Designing a minibinder against a CinA family protein

The starting design is a 63-residue minibinder that lays two helices across a CinA family protein from Bacillota. All structures and binding effects here are computed predictions, not laboratory measurements.

Target sequence: MVIEEKVVDYLIQKGYHIAFAESCTGGLASARIVNVPNASKVLNSSFVTYSNEAKMKFLGVKRESLEKYGAVSEQVAKEMACGVSKVADAEIGIGISGIAGPSGGTKEKPVGMVCFGIKVNQTCYTYTQYFLNKSRNEVRKESVDFVLTKLLELII

Starting design: QDRRDRALRQFRQALRKYERASERIRRAFDDGDDRSRDRLAGLLERLSAEFDRALRRFLAAIS

Here is the predicted structure of the unmutated complex.
Amino acid sequence: MVIEEKVVDYLIQKGYHIAFAESCTGGLASARIVNVPNASKVLNSSFVTYSNEAKMKFLGVKRESLEKYGAVSEQVAKEMACGVSKVADAEIGIGISGIAGPSGGTKEKPVGMVCFGIKVNQTCYTYTQYFLNKSRNEVRKESVDFVLTKLLELII
Amino acid sequence: QDRRDRALRQFRQALRKYERASERIRRAFDDGDDRSRDRLAGLLERLSAEFDRALRRFLAAIS
Repeated sequence: MVIEEKVVDYLIQKGYHIAFAESCTGGLASARIVNVPNASKVLNSSFVTYSNEAKMKFLGVKRESLEKYGAVSEQVAKEMACGVSKVADAEIGIGISGIAGPSGGTKEKPVGMVCFGIKVNQTCYTYTQYFLNKSRNEVRKESVDFVLTKLLELII
Repeated sequence: QDRRDRALRQFRQALRKYERASERIRRAFDDGDDRSRDRLAGLLERLSAEFDRALRRFLAAIS
């Protein structure tokens, strides 16, 4: 709640729009921004691209990247962030792709692994975080907490 | 201003510690090694708590 207020304040100050490409978070990140009064000054659209086909169709995520790195990868999260920034005409594009569980993990990509892309103007950053021993909804919530926190750090 | 700048530095430091731990863990998991999972989860939990405290202090300083 408090962090998204500061994010919106700084986005307004910079004259930036933000757009989210969400998979495992299913709209929670966009909703956190919408909770803030004046969110319409910074958020016009966001996309929940829950399937690989949706990521390709709506955001231009490359089939080759999905095949080589998997949907839960920094490369795909980066492409989601860049794609949503372009489609929504937003200076800030956020891509979130991860394994909320309780199933779907492997030894290499455990439950709780979440990859993030954050595009700020022409620069794209990627991150991987691990929300281990957490419930499905905790992974989803903590993913939103992390990405908003990291975005705040990048734009202040 | 000095209080804000100090809080920002502390927040950034705590966040970078958390990110470095996540990268170390990522490398272990990339190799398919999950034997250290509980130890690594404990480290992340401690660093996350430190980070949350630093974030709260920073948000208070810019309120």

The binder's first helix runs from the target helix bearing F146, T149, K150 and E153 to the strand bearing Q129 and Y130. Its second helix also reaches target I3 and K6. Each trial swaps binder residues in the incumbent, the best design so far.

Problem 1. R4 grazes target Y10, while F29 nestles against target E108, P110, Y130 and L132. What do R4W and F29H do?

Solution. They are predicted to be strongly deleterious, leaving no reliable placement. Polar histidine may suit the proline and tyrosine surface poorly, though either swap could be responsible.

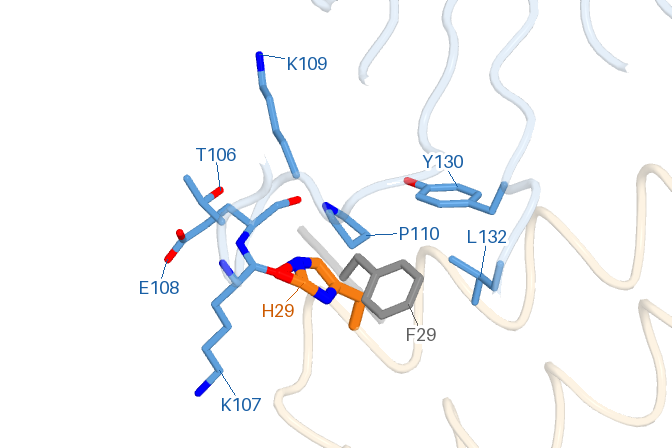
F29H near target E108, P110 and Y130, with the old side chain gray, the new one orange and target residues blue. Throughout, dashed lines are the polar contacts of just the one model drawn; the description keeps to bonds found in a majority of the models.

Problem 2. A41 touches target L132, and I62 touches target K6. How do A41R and I62Y fare?

Solution. The variant scores far below the incumbent. Both positions keep their partners and binder F58 gains target L152, so the contacts do not explain the drop.

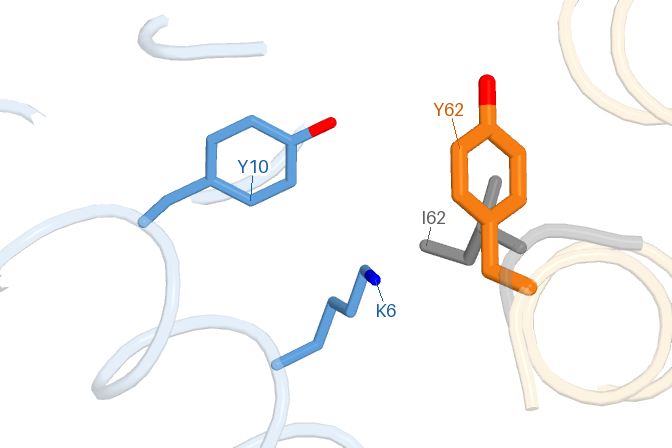
I62Y beside target K6 and Y10.

Problem 3. R4 brushes target Y10, and L59 rests on target I3 and K6. What follows from R4Y and L59I?

Solution. They are predicted to destabilize the complex greatly. The binder's position becomes uncertain, perhaps partly because isoleucine branches near the backbone and suits helices less well.

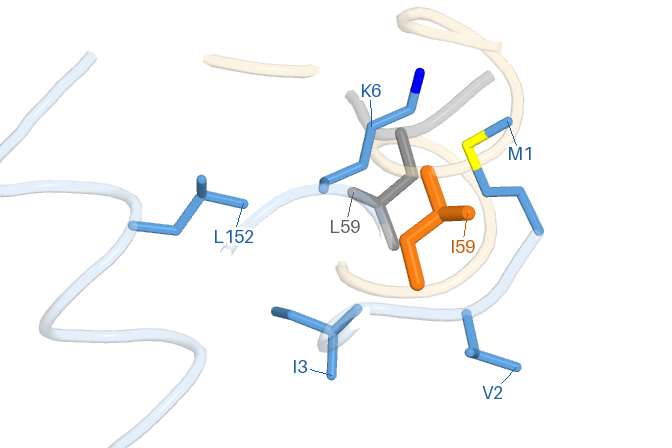
L59I near target I3 and K6.

Problem 4. L8 meets target I156, while R12 makes a salt bridge to target E153 and hydrogen-bonds to its backbone. What about L8R with R12F?

Solution. A much weaker binder is expected, and no dependable arrangement emerges. Putting charge beside a hydrophobic residue while removing it beside an acid probably mismatches both sites.

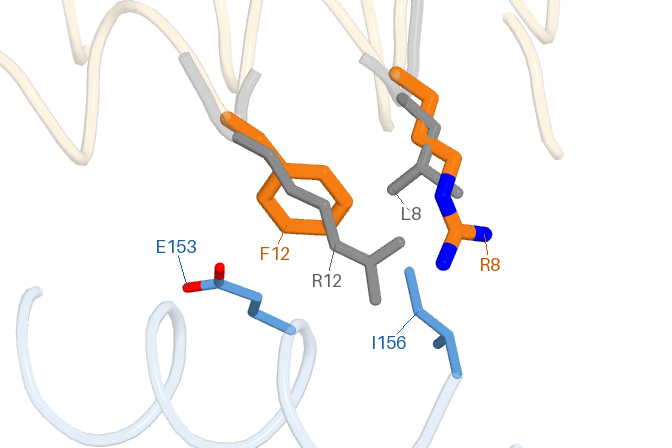
R12F and L8R opposite target E153 and I156.

Problem 5. R12 grips target E153, and loop residue G32 skims target K107 and E108. How do R12K and G32Y compare?

Solution. They are predicted to impair binding severely. Y32 lies against both loop partners and hydrogen-bonds to E108, but K12 merely touches E153. Losing arginine's polar bonds may outweigh the gain.

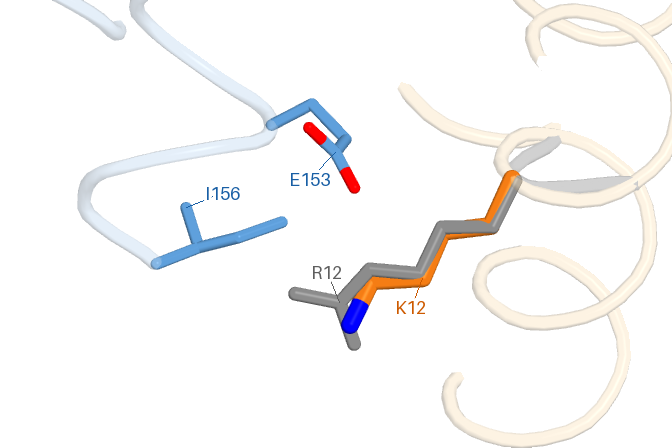
R12K beside target E153 and I156.

Problem 6. G32 scarcely reaches target K107 and E108, while L55 sits against target I3 and T149. What do G32W and L55W bring?

Solution. The pair scores far below the incumbent, with no trustworthy placement. Tryptophan may be too bulky at either site.

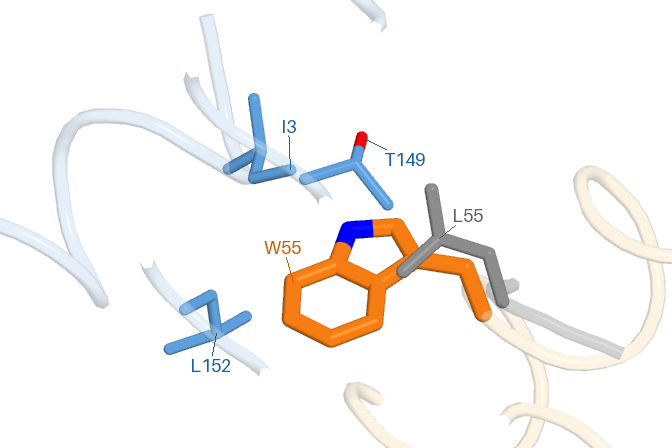
L55W near target I3 and T149, with the variant overlaid on the earlier design's pose.

Problem 7. Q1 has no lasting target contact, while R26 touches target T128 and Y130 and forms a salt bridge with target E74. What happens with Q1M and R26K?

Solution. They are predicted to improve binding, and both enter the incumbent. Binder M1 stays free, K26 keeps T128 and Y130 but loses E74, and binder F29 leaves target L132. These contacts do not explain the gain.

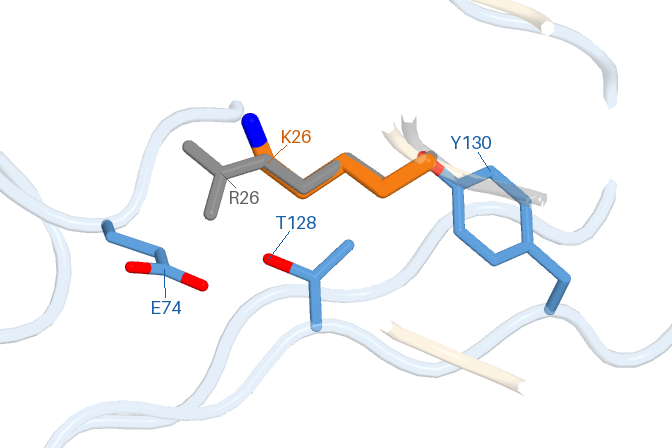
R26K near target E74, T128 and Y130.

Problem 8. L15 leans on target E153, and S22 hydrogen-bonds to target Q129. How do L15W and S22H fare?

Solution. They are predicted to be highly deleterious. W15 reaches target F146, T149 and K150, and H22 bonds to Q129 and the target's Y130 backbone. However, binder Y18 loses packing against Q129 and F146, as does binder E19 against K150, suggesting that the larger residues displace their neighbours.

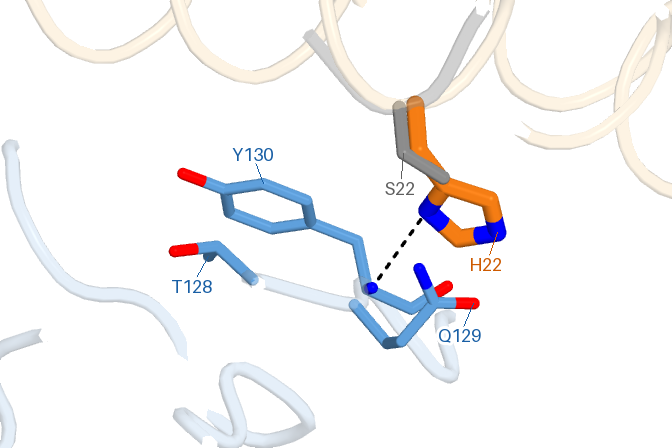
S22H beside target Q129 and Y130.

Problem 9. Given those same contacts, L15 with target E153 and S22 with target Q129, what do L15G and S22L do?

Solution. The variant is expected to be a far weaker binder. L22 touches target Q129 and F146 without hydrogen bonding, G15 offers little contact, and binder R12 shifts from E153 to the backbone of target I156. Glycine may loosen the helix that positions R12.

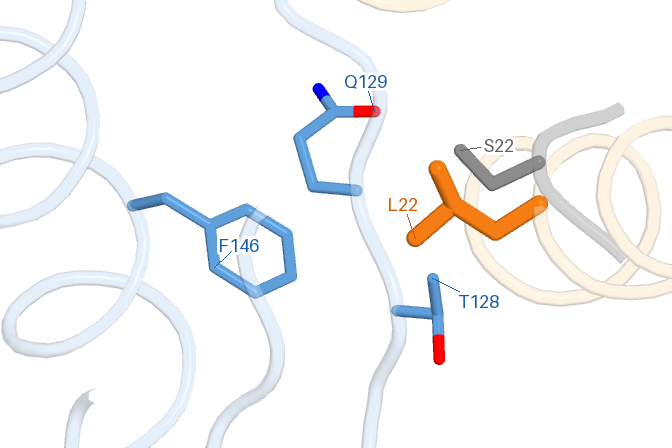
S22L near target Q129 and F146.

Problem 10. L15 contacts target E153, and F29 covers target P110 and Y130. What if L15G accompanies F29I?

Solution. This scores below the incumbent. I29 keeps both partners and adds target E108, but G15 loses contact and binder R12 loses its polar bonds to E153. Both glycine variants share that last loss, suggesting that L15 supports R12.

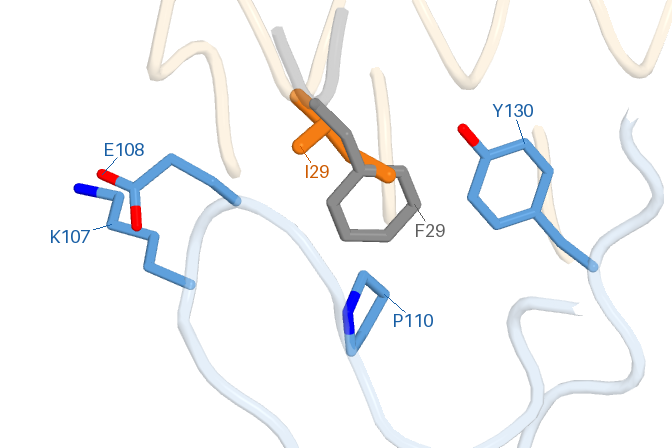
F29I near target E108, P110 and Y130.

Problem 11. K26 lies along target T128 and Y130, while A41 grazes target L132. What comes of K26Y and A41I?

Solution. They are predicted to destabilize the complex severely, leaving its geometry unresolved. Added bulk may crowd this end of the interface.

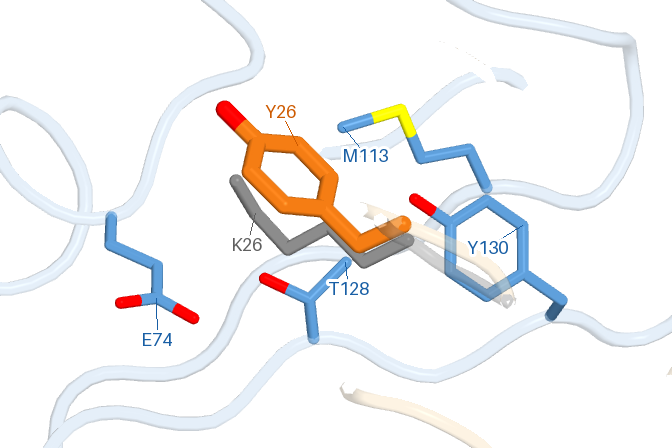
K26Y near target E74, T128 and Y130, with the variant overlaid on the earlier design's pose.

Problem 12. L55 and L59 both touch target I3, and L55 also meets target T149. How do L55M and L59Y perform?

Solution. They score far below the incumbent, and the binder cannot be placed reliably. Leucine's compact shape may fit this patch better.

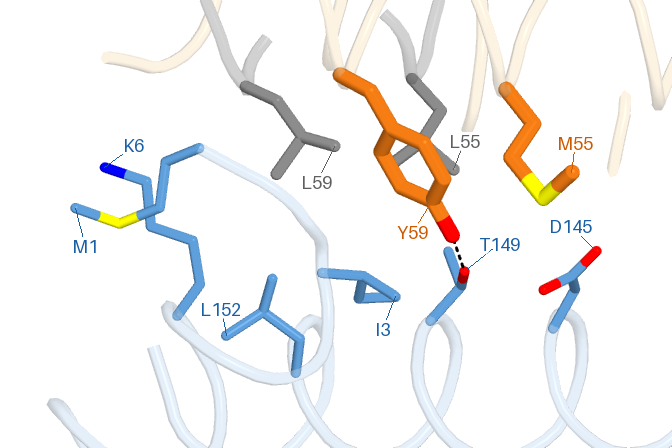
L59Y and L55M near target I3, K6 and T149.

Problem 13. S22 hydrogen-bonds to target Q129, and S63 touches target M1. What is the effect of S22L with S63R?

Solution. The pair is predicted to impair binding. L22 touches Q129 without the hydrogen bond, and R63 only brushes target K6. Losing either serine's interaction could explain the cost.

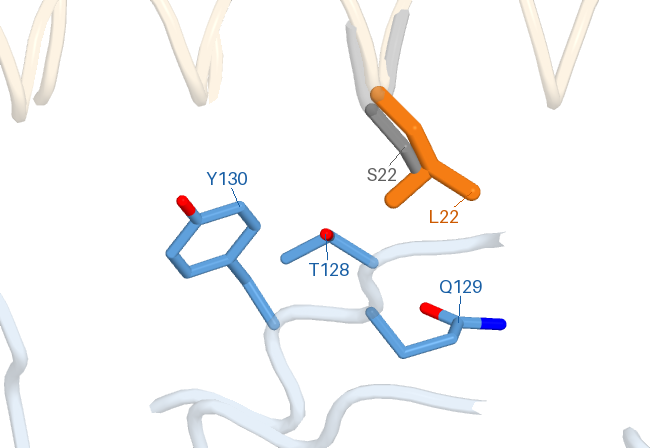
S22L beside target T128, Q129 and Y130.

Problem 14. L8 rests on target I156, and F29 on target P110 and Y130. What about L8V and F29L?

Solution. A much weaker binder is expected. L29 keeps both partners, but V8 hardly reaches I156, and binder Y18 loses target F146. Shape and reach apparently matter beyond hydrophobicity.

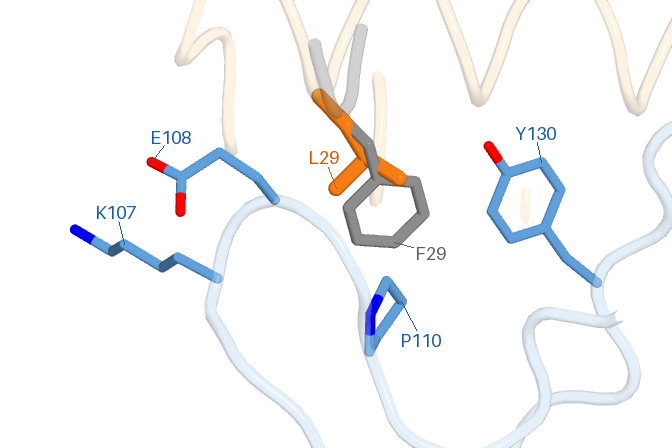
F29L near target P110 and Y130.

Problem 15. R12 bonds to target E153, and I25 meets target Y130. How do R12Y and I25F fare?

Solution. They are predicted to be strongly deleterious, with no credible docking arrangement. Tyrosine cannot supply arginine's salt bridge, which probably contributes.

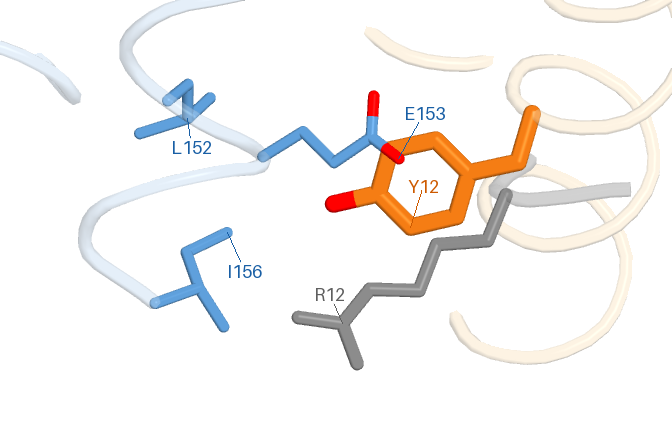
R12Y beside target E153 and I156.

Problem 16. I25 sits against target Y130, while D52 has no persistent partner. What do I25L and D52K do?

Solution. They are predicted to stabilize the complex, and both join the incumbent. L25 keeps Y130, K52 forms a salt bridge with target E142, and binder Y18 gains a hydrogen bond to target Q129. Reversing the charge near an acid plausibly helps, though neither swap is tested alone.

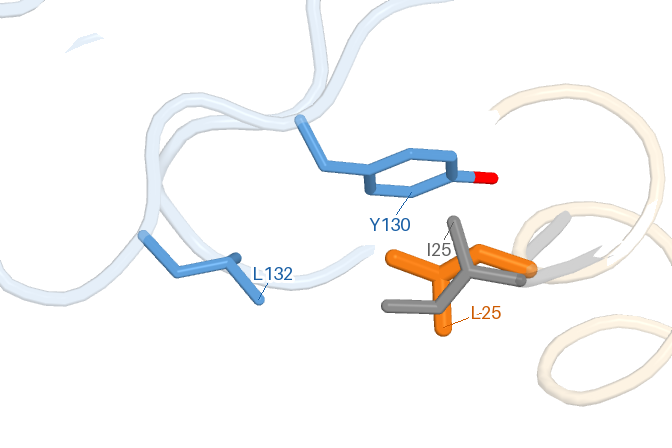
I25L near target Y130 and L132.

Problem 17. S22 hydrogen-bonds to target Q129, and L55 touches target T149. What follows from S22Q and L55H?

Solution. The variant scores below the incumbent. Q22 keeps the bond and adds one to the target's Y130 backbone, while H55 adds target I3. Binder Y18 loses packing against Q129, however, so crowding may offset these gains.

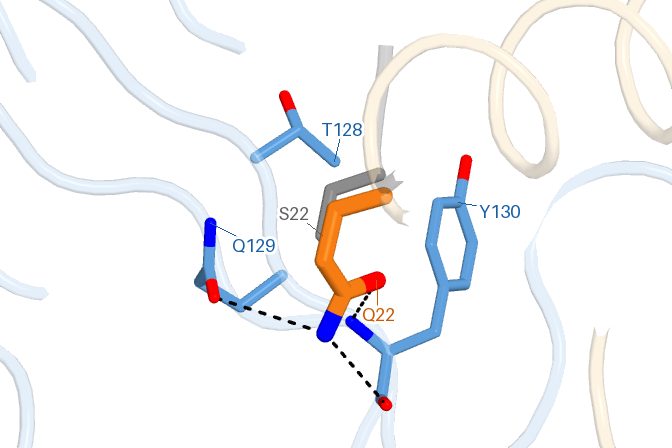
S22Q beside target Q129 and Y130.

Problem 18. E19 forms a salt bridge with target K150, and F29 contacts target E108, P110 and Y130. How do E19S and F29R perform?

Solution. They are predicted to impair binding greatly, and no clear placement remains. Serine gives up the charge pairing, and arginine probably replaces the aromatic ring poorly.

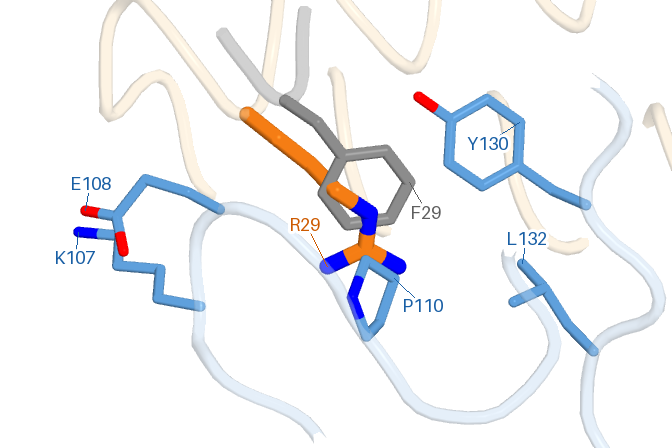
F29R near target E108, P110 and Y130.

The best design overall carries Q1M, I25L, R26K and D52K. It scores far above the start and has a confidently predicted interface.

Final design: MDRRDRALRQFRQALRKYERASERLKRAFDDGDDRSRDRLAGLLERLSAEFKRALRRFLAAIS

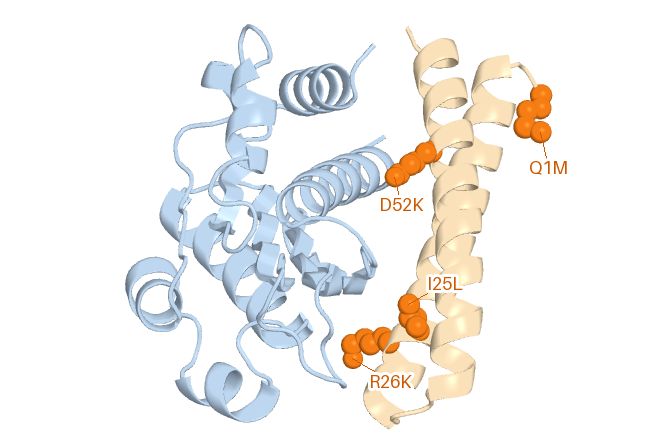
The final complex, with the target pale blue, the binder pale orange and side chains that differ from the start as orange spheres.

Because swaps come in pairs, lessons about single positions remain inferences. The predictions favor hydrophobic binder residues along both helices: L8 and F58 at target I156, F11, F51 and L55 at target T149, L59 and I62 at target K6, and L25 and an aromatic F29 at target Y130. Binder Y18 spans target Q129 and F146, and L15 appears to support R12.

They also favor complementary charges, with binder R12 facing target E153, E19 facing target K150 and K52 facing target E142. At binder position 26, lysine serves without a salt bridge, and at 22 a small hydrogen-bonding serine suits target Q129.

The favored designs avoid glycine at binder position 15, replacements for R12 or F29, and larger side chains at 22 or 55, even when these add contacts.